Q: The target is (R)-specific enoyl-CoA hydratase: MSEANKVHELRFDDIKVGYTAFLEHCISDQDTAAFAKVSGDYNPLHVDDTYASSTPFGERIVHGMLLGAFVSQLIGMQLPGRFALILKETLEFRKPVHIGDSILVEGTVSRTSSATKIIEVDIKISVQDVSVADGSVLVQVLK

The starting minibinder is: QYDEDDAEWLIEVIRILIRYLKSAHGLDPEETRKAAEKLIKKIVEDEGIDEEALEKLKKALKKLL

Modelled complex:
């Protein structure tokens, strides 16, 4: 099992405002096909080259919610990892992402509450240093 | 210590927790109110909060409960 599959075990007291985690992922055609299958989202904008070539995008674009799945990976595997319970996620999509793009998902803790053990993680997703999506996640840290 | 800008965030946090407790544990309105008050008390005791922020928080959560 590679180092990338290791789940972190940050406890609430380990997490301070400004704490940052990130992951990188090159989005493959297999990723898009798998997400379409699990979600049922076979919209031709994501899966049909001929249709997508006729749109202003010119080629297939990656599901916005697949980007949300990588946010889930960041939260559930790293920040905080094992003890994460996602309570709310907001994500705004700024620019299309294409198959073959490498995304950088960055999370930064912006707020914490010790009374509730909830943190807010601000999310930025970029491709080659260009922001393509941003948002935030409210996460309860169970430990 | 929380200020008025933090109050909006805390309102959201407590609202989400209260909704979860109601759906997952079947709390009635009185139990829900007591849970919310306990959370507010803990925030005041453990973290501190401006008087204006506390009044804003209490007012918003009273409408929820």
């Amino acid at each position: 099992m590679s180092e990338a599959n290791k789940v972190h075990e940050l406890r609430f007291d380990d997490i301070k405002v400004g704490y940052t985690a990130f992951l990188e992922h090159c989005i493959s055609d297999q990723d898009t096909a798998a997400f379409a299958k699990v979600s049922g989202d076979y919209n031709p904008l994501h899966v049909d080259d001929t249709y997508a070539s006729s749109t202003p995008f010119g080629e297939r674009i990656v599901h916005g919610m697949l980007l949300g799945a990588f946010v889930s990976q960041l939260i559930g595997m790293q920040l905080p990892g094992r003890f994460a319970l996602i309570l709310k996620e907001t994500l705004e999509f700024r620019k299309p992402v294409h198959i073959g793009d490498s995304i950088l998902v960055e999370g930064t803790v912006s707020r914490t509450s010790s009374a509730t053990k909830i943190i807010e993680v601000d999310i930025k997703i970029s491709v080659q240093d260009v922001s393509v999506a941003d948002g935030s996640v409210l996460v309860q840290v169970l430990k | 210590q929380y200020d008025e800008d933090d109050a909006e965030w805390l309102i959201e946090v407590i609202r989400i927790l209260i909704r979860y407790l109601k759906s997952a544990h079947g709390l009635d309105p009185e139990e829900t109110r007591k849970a919310a008050e306990k959370l507010i008390k803990k925030i005041v005791e453990d973290e501190g909060i401006d008087e204006e922020a506390l009044e804003k928080l209490k007012k918003a959560l009273k409408k929820l409960l």

A: All structures and outcomes here are computed predictions, with no experimental confirmation.

Q: What does E12F/L17I/E47Q do to the binder?

A: E12 forms a salt bridge with target K88, L17 rests against target T116 and I118, and E47 hydrogen-bonds to target S113 and the backbone of S114 and A115. The variant is predicted to bind more weakly than the start. It cannot be placed reliably on the target, so contacts do not reveal the cause.

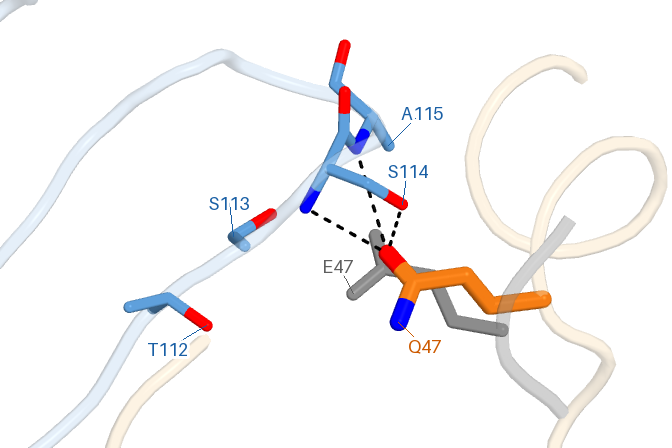
E47Q beside target T112 to A115, with the old side chain gray, the new one orange and target residues blue. These views use one predicted model apiece and draw its polar contacts as dashes; the text counts only contacts that most of the models share.

Q: And Y2S/E12Y/I43V?

A: Y2 hydrogen-bonds to the backbone of target T112, E12 pairs with target K88, and I43 touches target A115. The combination is predicted to be harmless, and the start remains the best design so far. S2 has no steady contact, V43 still meets target A115, and Y12 hydrogen-bonds to target K88 and touches L138, perhaps offsetting the lost salt bridge.

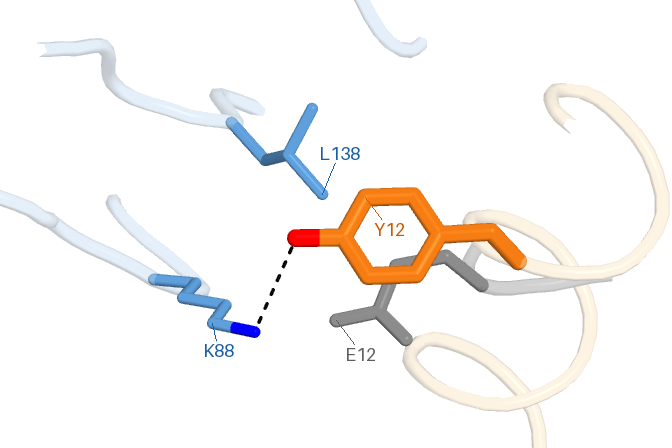
E12Y with target K88 and L138.

Q: What about V13A/I16K/E47K?

A: In helix 1, V13 lies against target T116 and I118, and I16 against target L87 and K88; E47, in helix 2, holds the target's S114 loop. A much weaker binder is expected. Its placement is uncertain, but lost hydrophobic packing and lysine's inability to accept hydrogen bonds could both contribute.

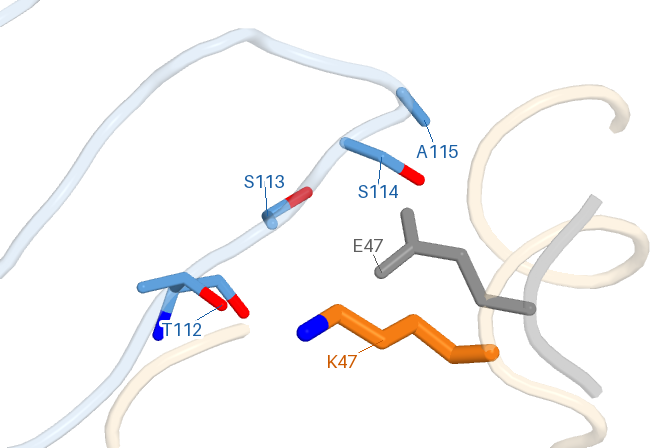
E47K near target T112 to A115, with the variant overlaid on the earlier design's pose.

Q: How does E12Y/K42R/E47H fare?

A: E12 pairs with target K88, while K42 touches target A115 in the loop that E47 holds. This is predicted to weaken binding, and no dependable pose emerges. Since E12Y is tolerated in another combination, suspicion falls on K42R or E47H.

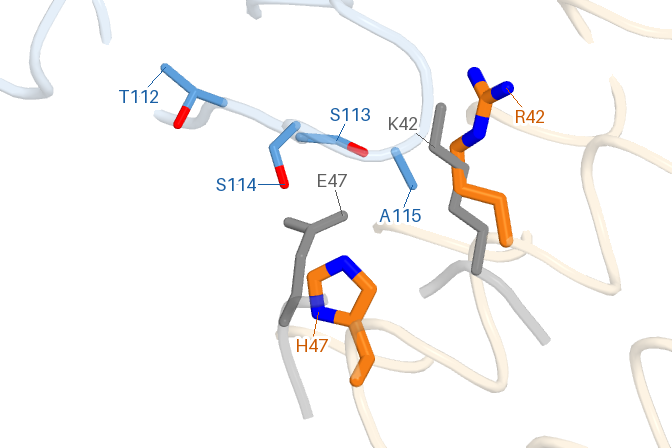
E47H and K42R beside target T112 to A115.

Q: And W9V/L17Q/K42L?

A: W9 lies across target R111, T112, S113, E120 and L138, hydrogen-bonding to E120. L17 covers target T116 and I118, and K42 meets target A115. The variant is far inferior by the score. Its contacts are unresolved, though valine probably cannot cover the surface that the ring does.

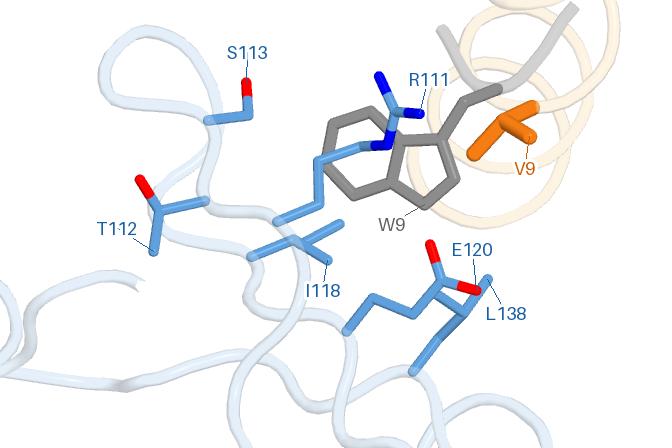
W9V amid target R111, S113, I118, E120 and L138.

Q: What happens with W9F/V13R/K42G?

A: W9 covers that same patch, V13 touches target T116 and I118, and K42 touches target A115. Binding is predicted to be much weaker, with no reliable placement. Arginine may crowd valine's site, or glycine may loosen helix 2, but no mutation is isolated.

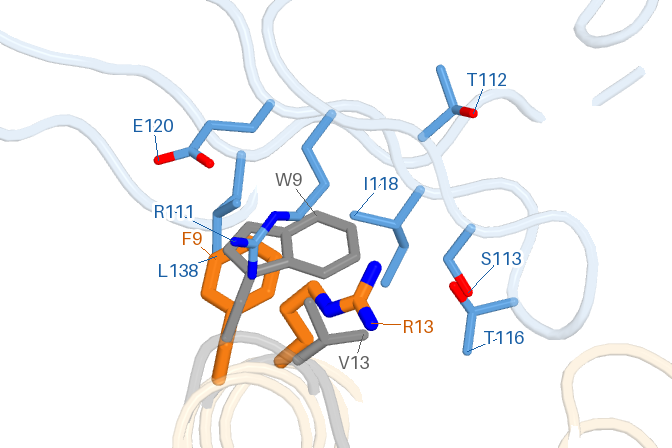
W9F and V13R with target R111, T116, I118, E120 and L138.

Q: And D5E/E12Y/E47W?

A: D5 grazes target R111, E12 pairs with target K88, and E47 bonds to the target loop. This is expected to be a weaker binder. The pose is unsettled; plausibly, tryptophan cannot replace the carboxylate's hydrogen bonds.

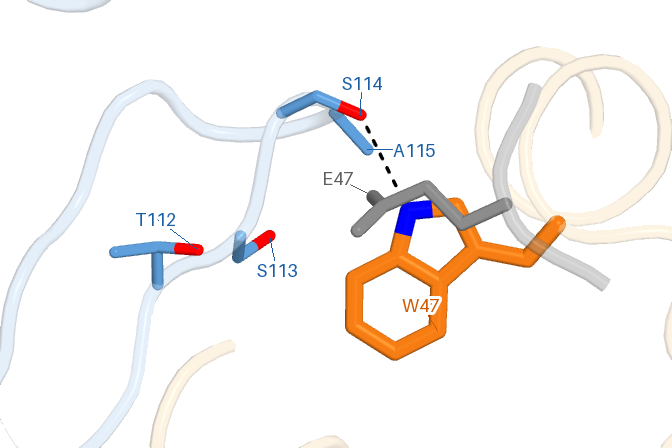
E47W beside target T112 to A115.

Q: What of K42Y/D46M/E47A, all in helix 2?

A: K42 meets target A115, D46 brushes target S114, and E47 bonds to the backbone of both. The set is predicted to be very harmful. No trustworthy contacts emerge, but alanine has no side-chain acceptor for the loop, which may matter.

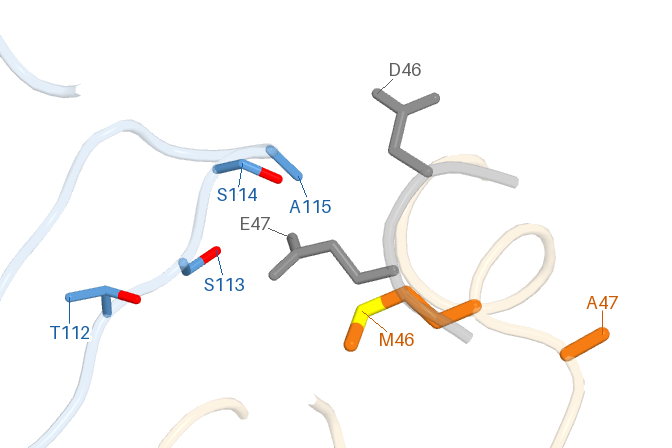
E47A and D46M near target T112 to A115, superimposed on the earlier design's pose.

Q: And W9F/S23A/E47D?

A: W9 covers the patch around target R111 and E120, S23 has no steady partner, and E47 holds the target loop. The variant is predicted to bind more tightly and becomes the best design so far. F9 keeps the ring's packing without the bond to target E120, and A23 stays unengaged. D47 retains the loop's backbone bonds and trades a hydrogen bond to target S113 for one to S114, while D5 gains a backbone hydrogen bond with target R111. Smaller residues of similar chemistry may fit more closely, though the credit cannot be divided.

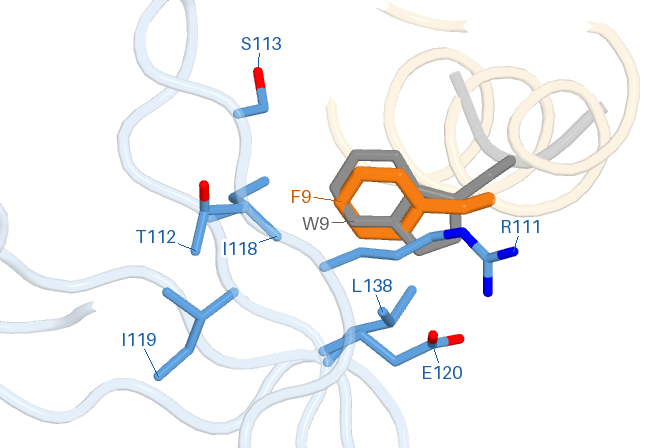
W9F amid target R111, S113, I118, E120 and L138.

Q: From there, what does D6P/F9Y/E12W do?

A: D6 and E12 form salt bridges with target R111 and K88 respectively, flanking F9's patch. The result is far inferior by the score, with no reliable pose. Both acids are gone, proline may disturb helix 1, and the added hydroxyl may fit poorly.

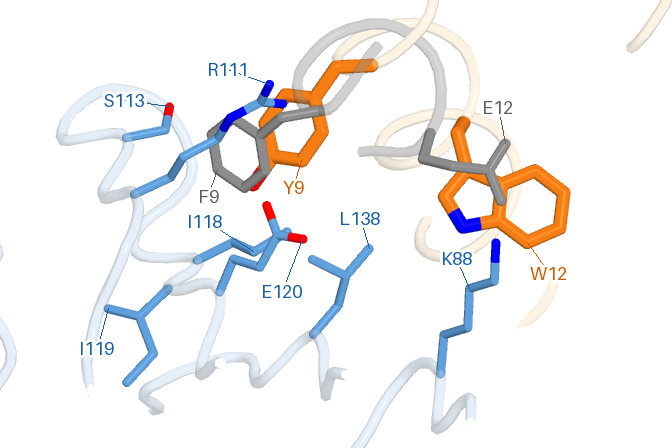
F9Y and E12W with target K88, R111, E120 and L138.

Q: And E12D/I18V/I43V?

A: E12 pairs with target K88, I18 has no steady partner, and I43 touches target A115. These mutations are predicted to weaken binding. D12 keeps the salt bridge and V43 its contact, but D5 loses its bond with target R111, and some D47 contacts shift from target S114 to S113. The shorter side chains may subtly reseat the binder.

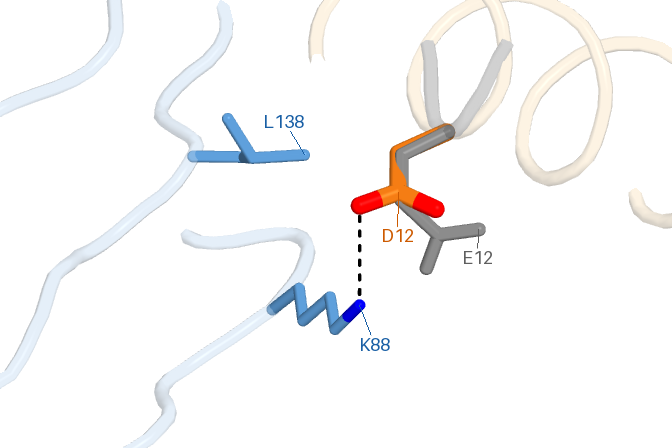
E12D with target K88 and L138.

Q: How about Y2Q/F9L/D47F?

A: Y2 bonds to the backbone of target T112, F9 covers its patch, and D47 holds target S114 and A115. A much weaker binder is expected. Its position is unresolved, and losing both the ring at 9 and the acid at 47 is a likely cause.

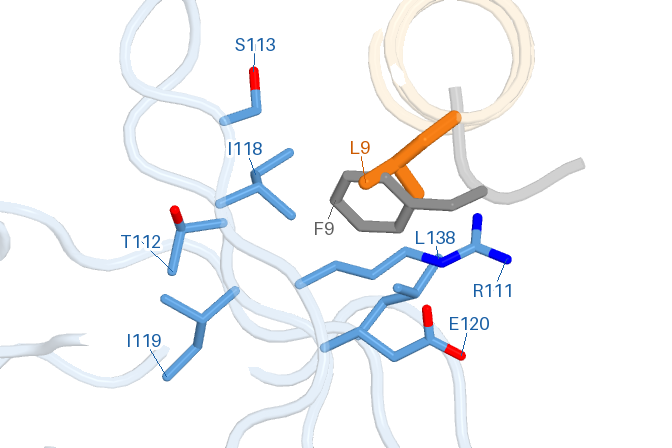
F9L amid target R111, S113, I118, E120 and L138.

Q: And D5K/Y20M/L57I?

A: D5 has a backbone hydrogen bond with target R111; Y20 and L57 lack steady target contacts. This is predicted to strengthen binding, so all three carry forward. K5 keeps the bond and also leans on target R111, M20 reaches target L87, and I57 in helix 3 stays unengaged. F9 gains target I118, D47 swaps a hydrogen bond from target S114 to S113, and Y2 loses its bond. Broader hydrophobic contact may explain the gain.

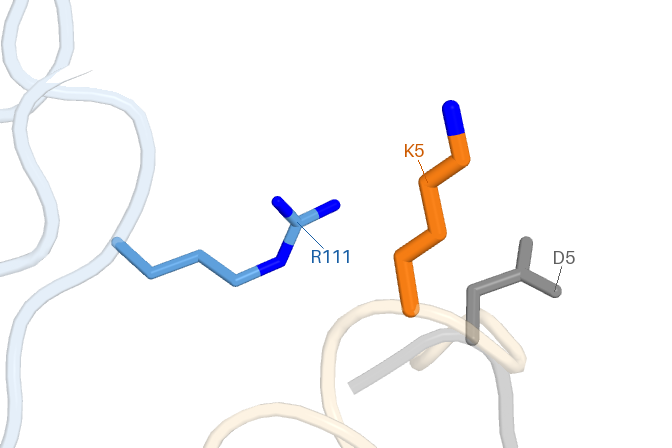
D5K beside target R111.

Q: What does F9L/L39Y/D47H give?

A: F9's patch now includes target I118, L39 skims target T116, and D47 bonds to target S113, S114 and A115. The variant is predicted to bind far more weakly. No clear pose emerges, but again the ring and the acid disappear together, which may be responsible.

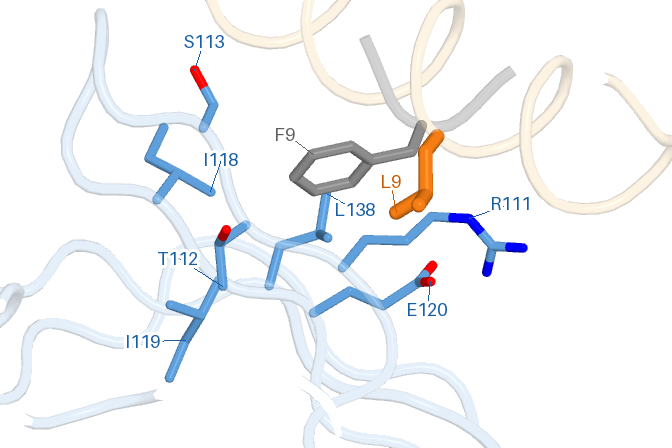
F9L near target R111, I118, E120 and L138, overlaid on the earlier design's pose.

Q: And K5S/F9M/V13I?

A: K5 touches target R111, F9 covers its patch, and V13 meets target T116 and I118. The combination is predicted to be very harmful, and its contacts are uncertain. Flexible methionine may substitute poorly for a flat ring, or isoleucine may be too large at 13.

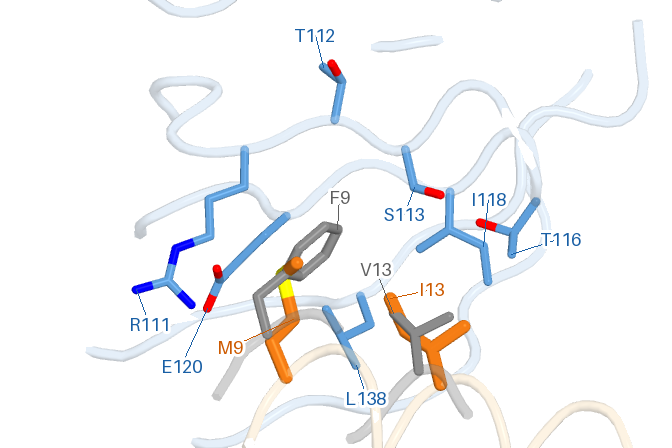
F9M and V13I with target R111, T116, I118, E120 and L138.

Q: What about L10Y/E45K/D46I?

A: L10 grazes target S113, E45 has no steady partner, and D46 touches target A115. The variant is superior by the score and becomes the best design so far. Y10 settles against target S113, I46 covers target S114 and A115, and K45 stays unengaged. Fuller packing around the loop probably helps, although E12 loses a contact with target L138.

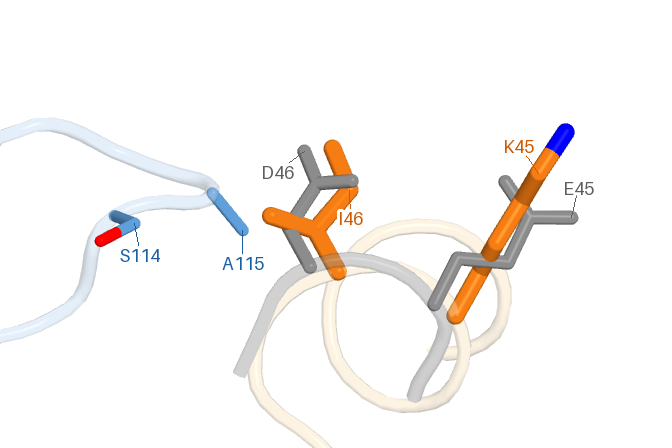
D46I and E45K with target S114 and A115.

Q: And E12L/V13L/I43A?

A: E12 pairs with target K88, V13 meets target T116 and I118, and I43 lies against target A115 and T116. Much weaker binding is predicted, without a dependable pose. Crowding at 13, a gap at 43 and the loss of a polar partner for target K88 are all possible reasons.

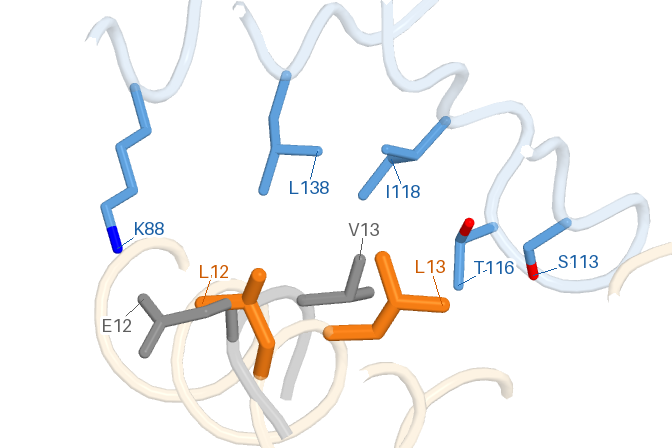
V13L and E12L with target K88, T116, I118 and L138.

Q: How does F9L/I16V/K42A do?

A: F9 covers its patch, I16 touches target L87 and K88, and K42 now hydrogen-bonds to the backbone of target A115. This is expected to be a far weaker binder. Placement is uncertain, but shrinking three interface side chains probably leaves too little contact.

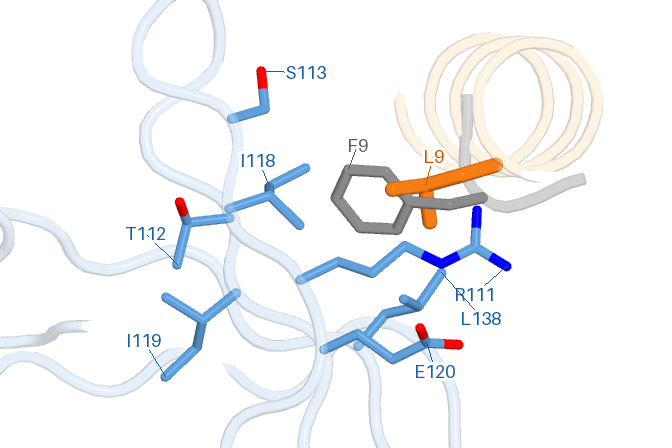
F9L with target R111, S113, I118, E120 and L138.

Q: And D6E/F9M/L39K?

A: D6 pairs with target R111, F9 covers its patch, and L39 brushes target T116. The set is predicted to weaken binding greatly, leaving contacts unresolved. Losing the ring is again a suspect, as is the new charge at 39.

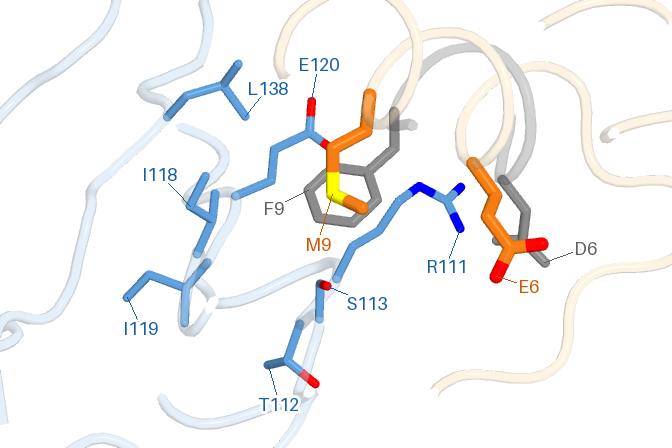
F9M and D6E with target R111, S113, I118, E120 and L138.

Q: Which design is best overall?

A: The one combining W9F/S23A/E47D, D5K/Y20M/L57I and L10Y/E45K/D46I. It is predicted to bind far more tightly than the start, with a confidently modelled interface.

Its sequence is: QYDEKDAEFYIEVIRILIRMLKAAHGLDPEETRKAAEKLIKKIVKIDGIDEEALEKIKKALKKLL

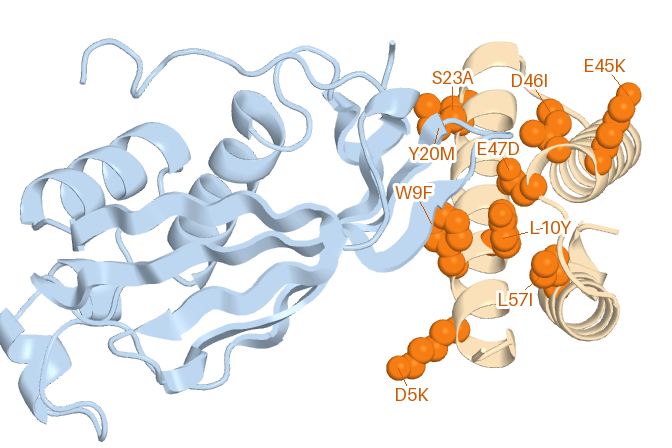
The final complex, with the target pale blue, the binder pale orange and side chains changed from the start as orange spheres.

Q: What does this target want from a binder?

A: The predictions favor an aromatic ring at binder position 9, phenylalanine in the best design, over target R111, T112, S113, I118, E120 and L138. They also favor an acid at 47, here aspartate, bonding to target S113 and the backbone of S114 and A115. Hydrophobic binder residues V13, I16 and L17 cover the surface from target L87 to T116 and I118, while binder Y10, K42, I43 and I46 surround target S113 and the adjoining loop. Binder D6 and E12 supply acids for target R111 and K88, although tyrosine at 12 is tolerated in one combination.

The predictions argue against non-aromatic residues at 9, non-acidic residues at 47 and replacing valine at 13. Every such variant is inferior by the score, but since the mutations always come in groups, each single-position preference remains an inference.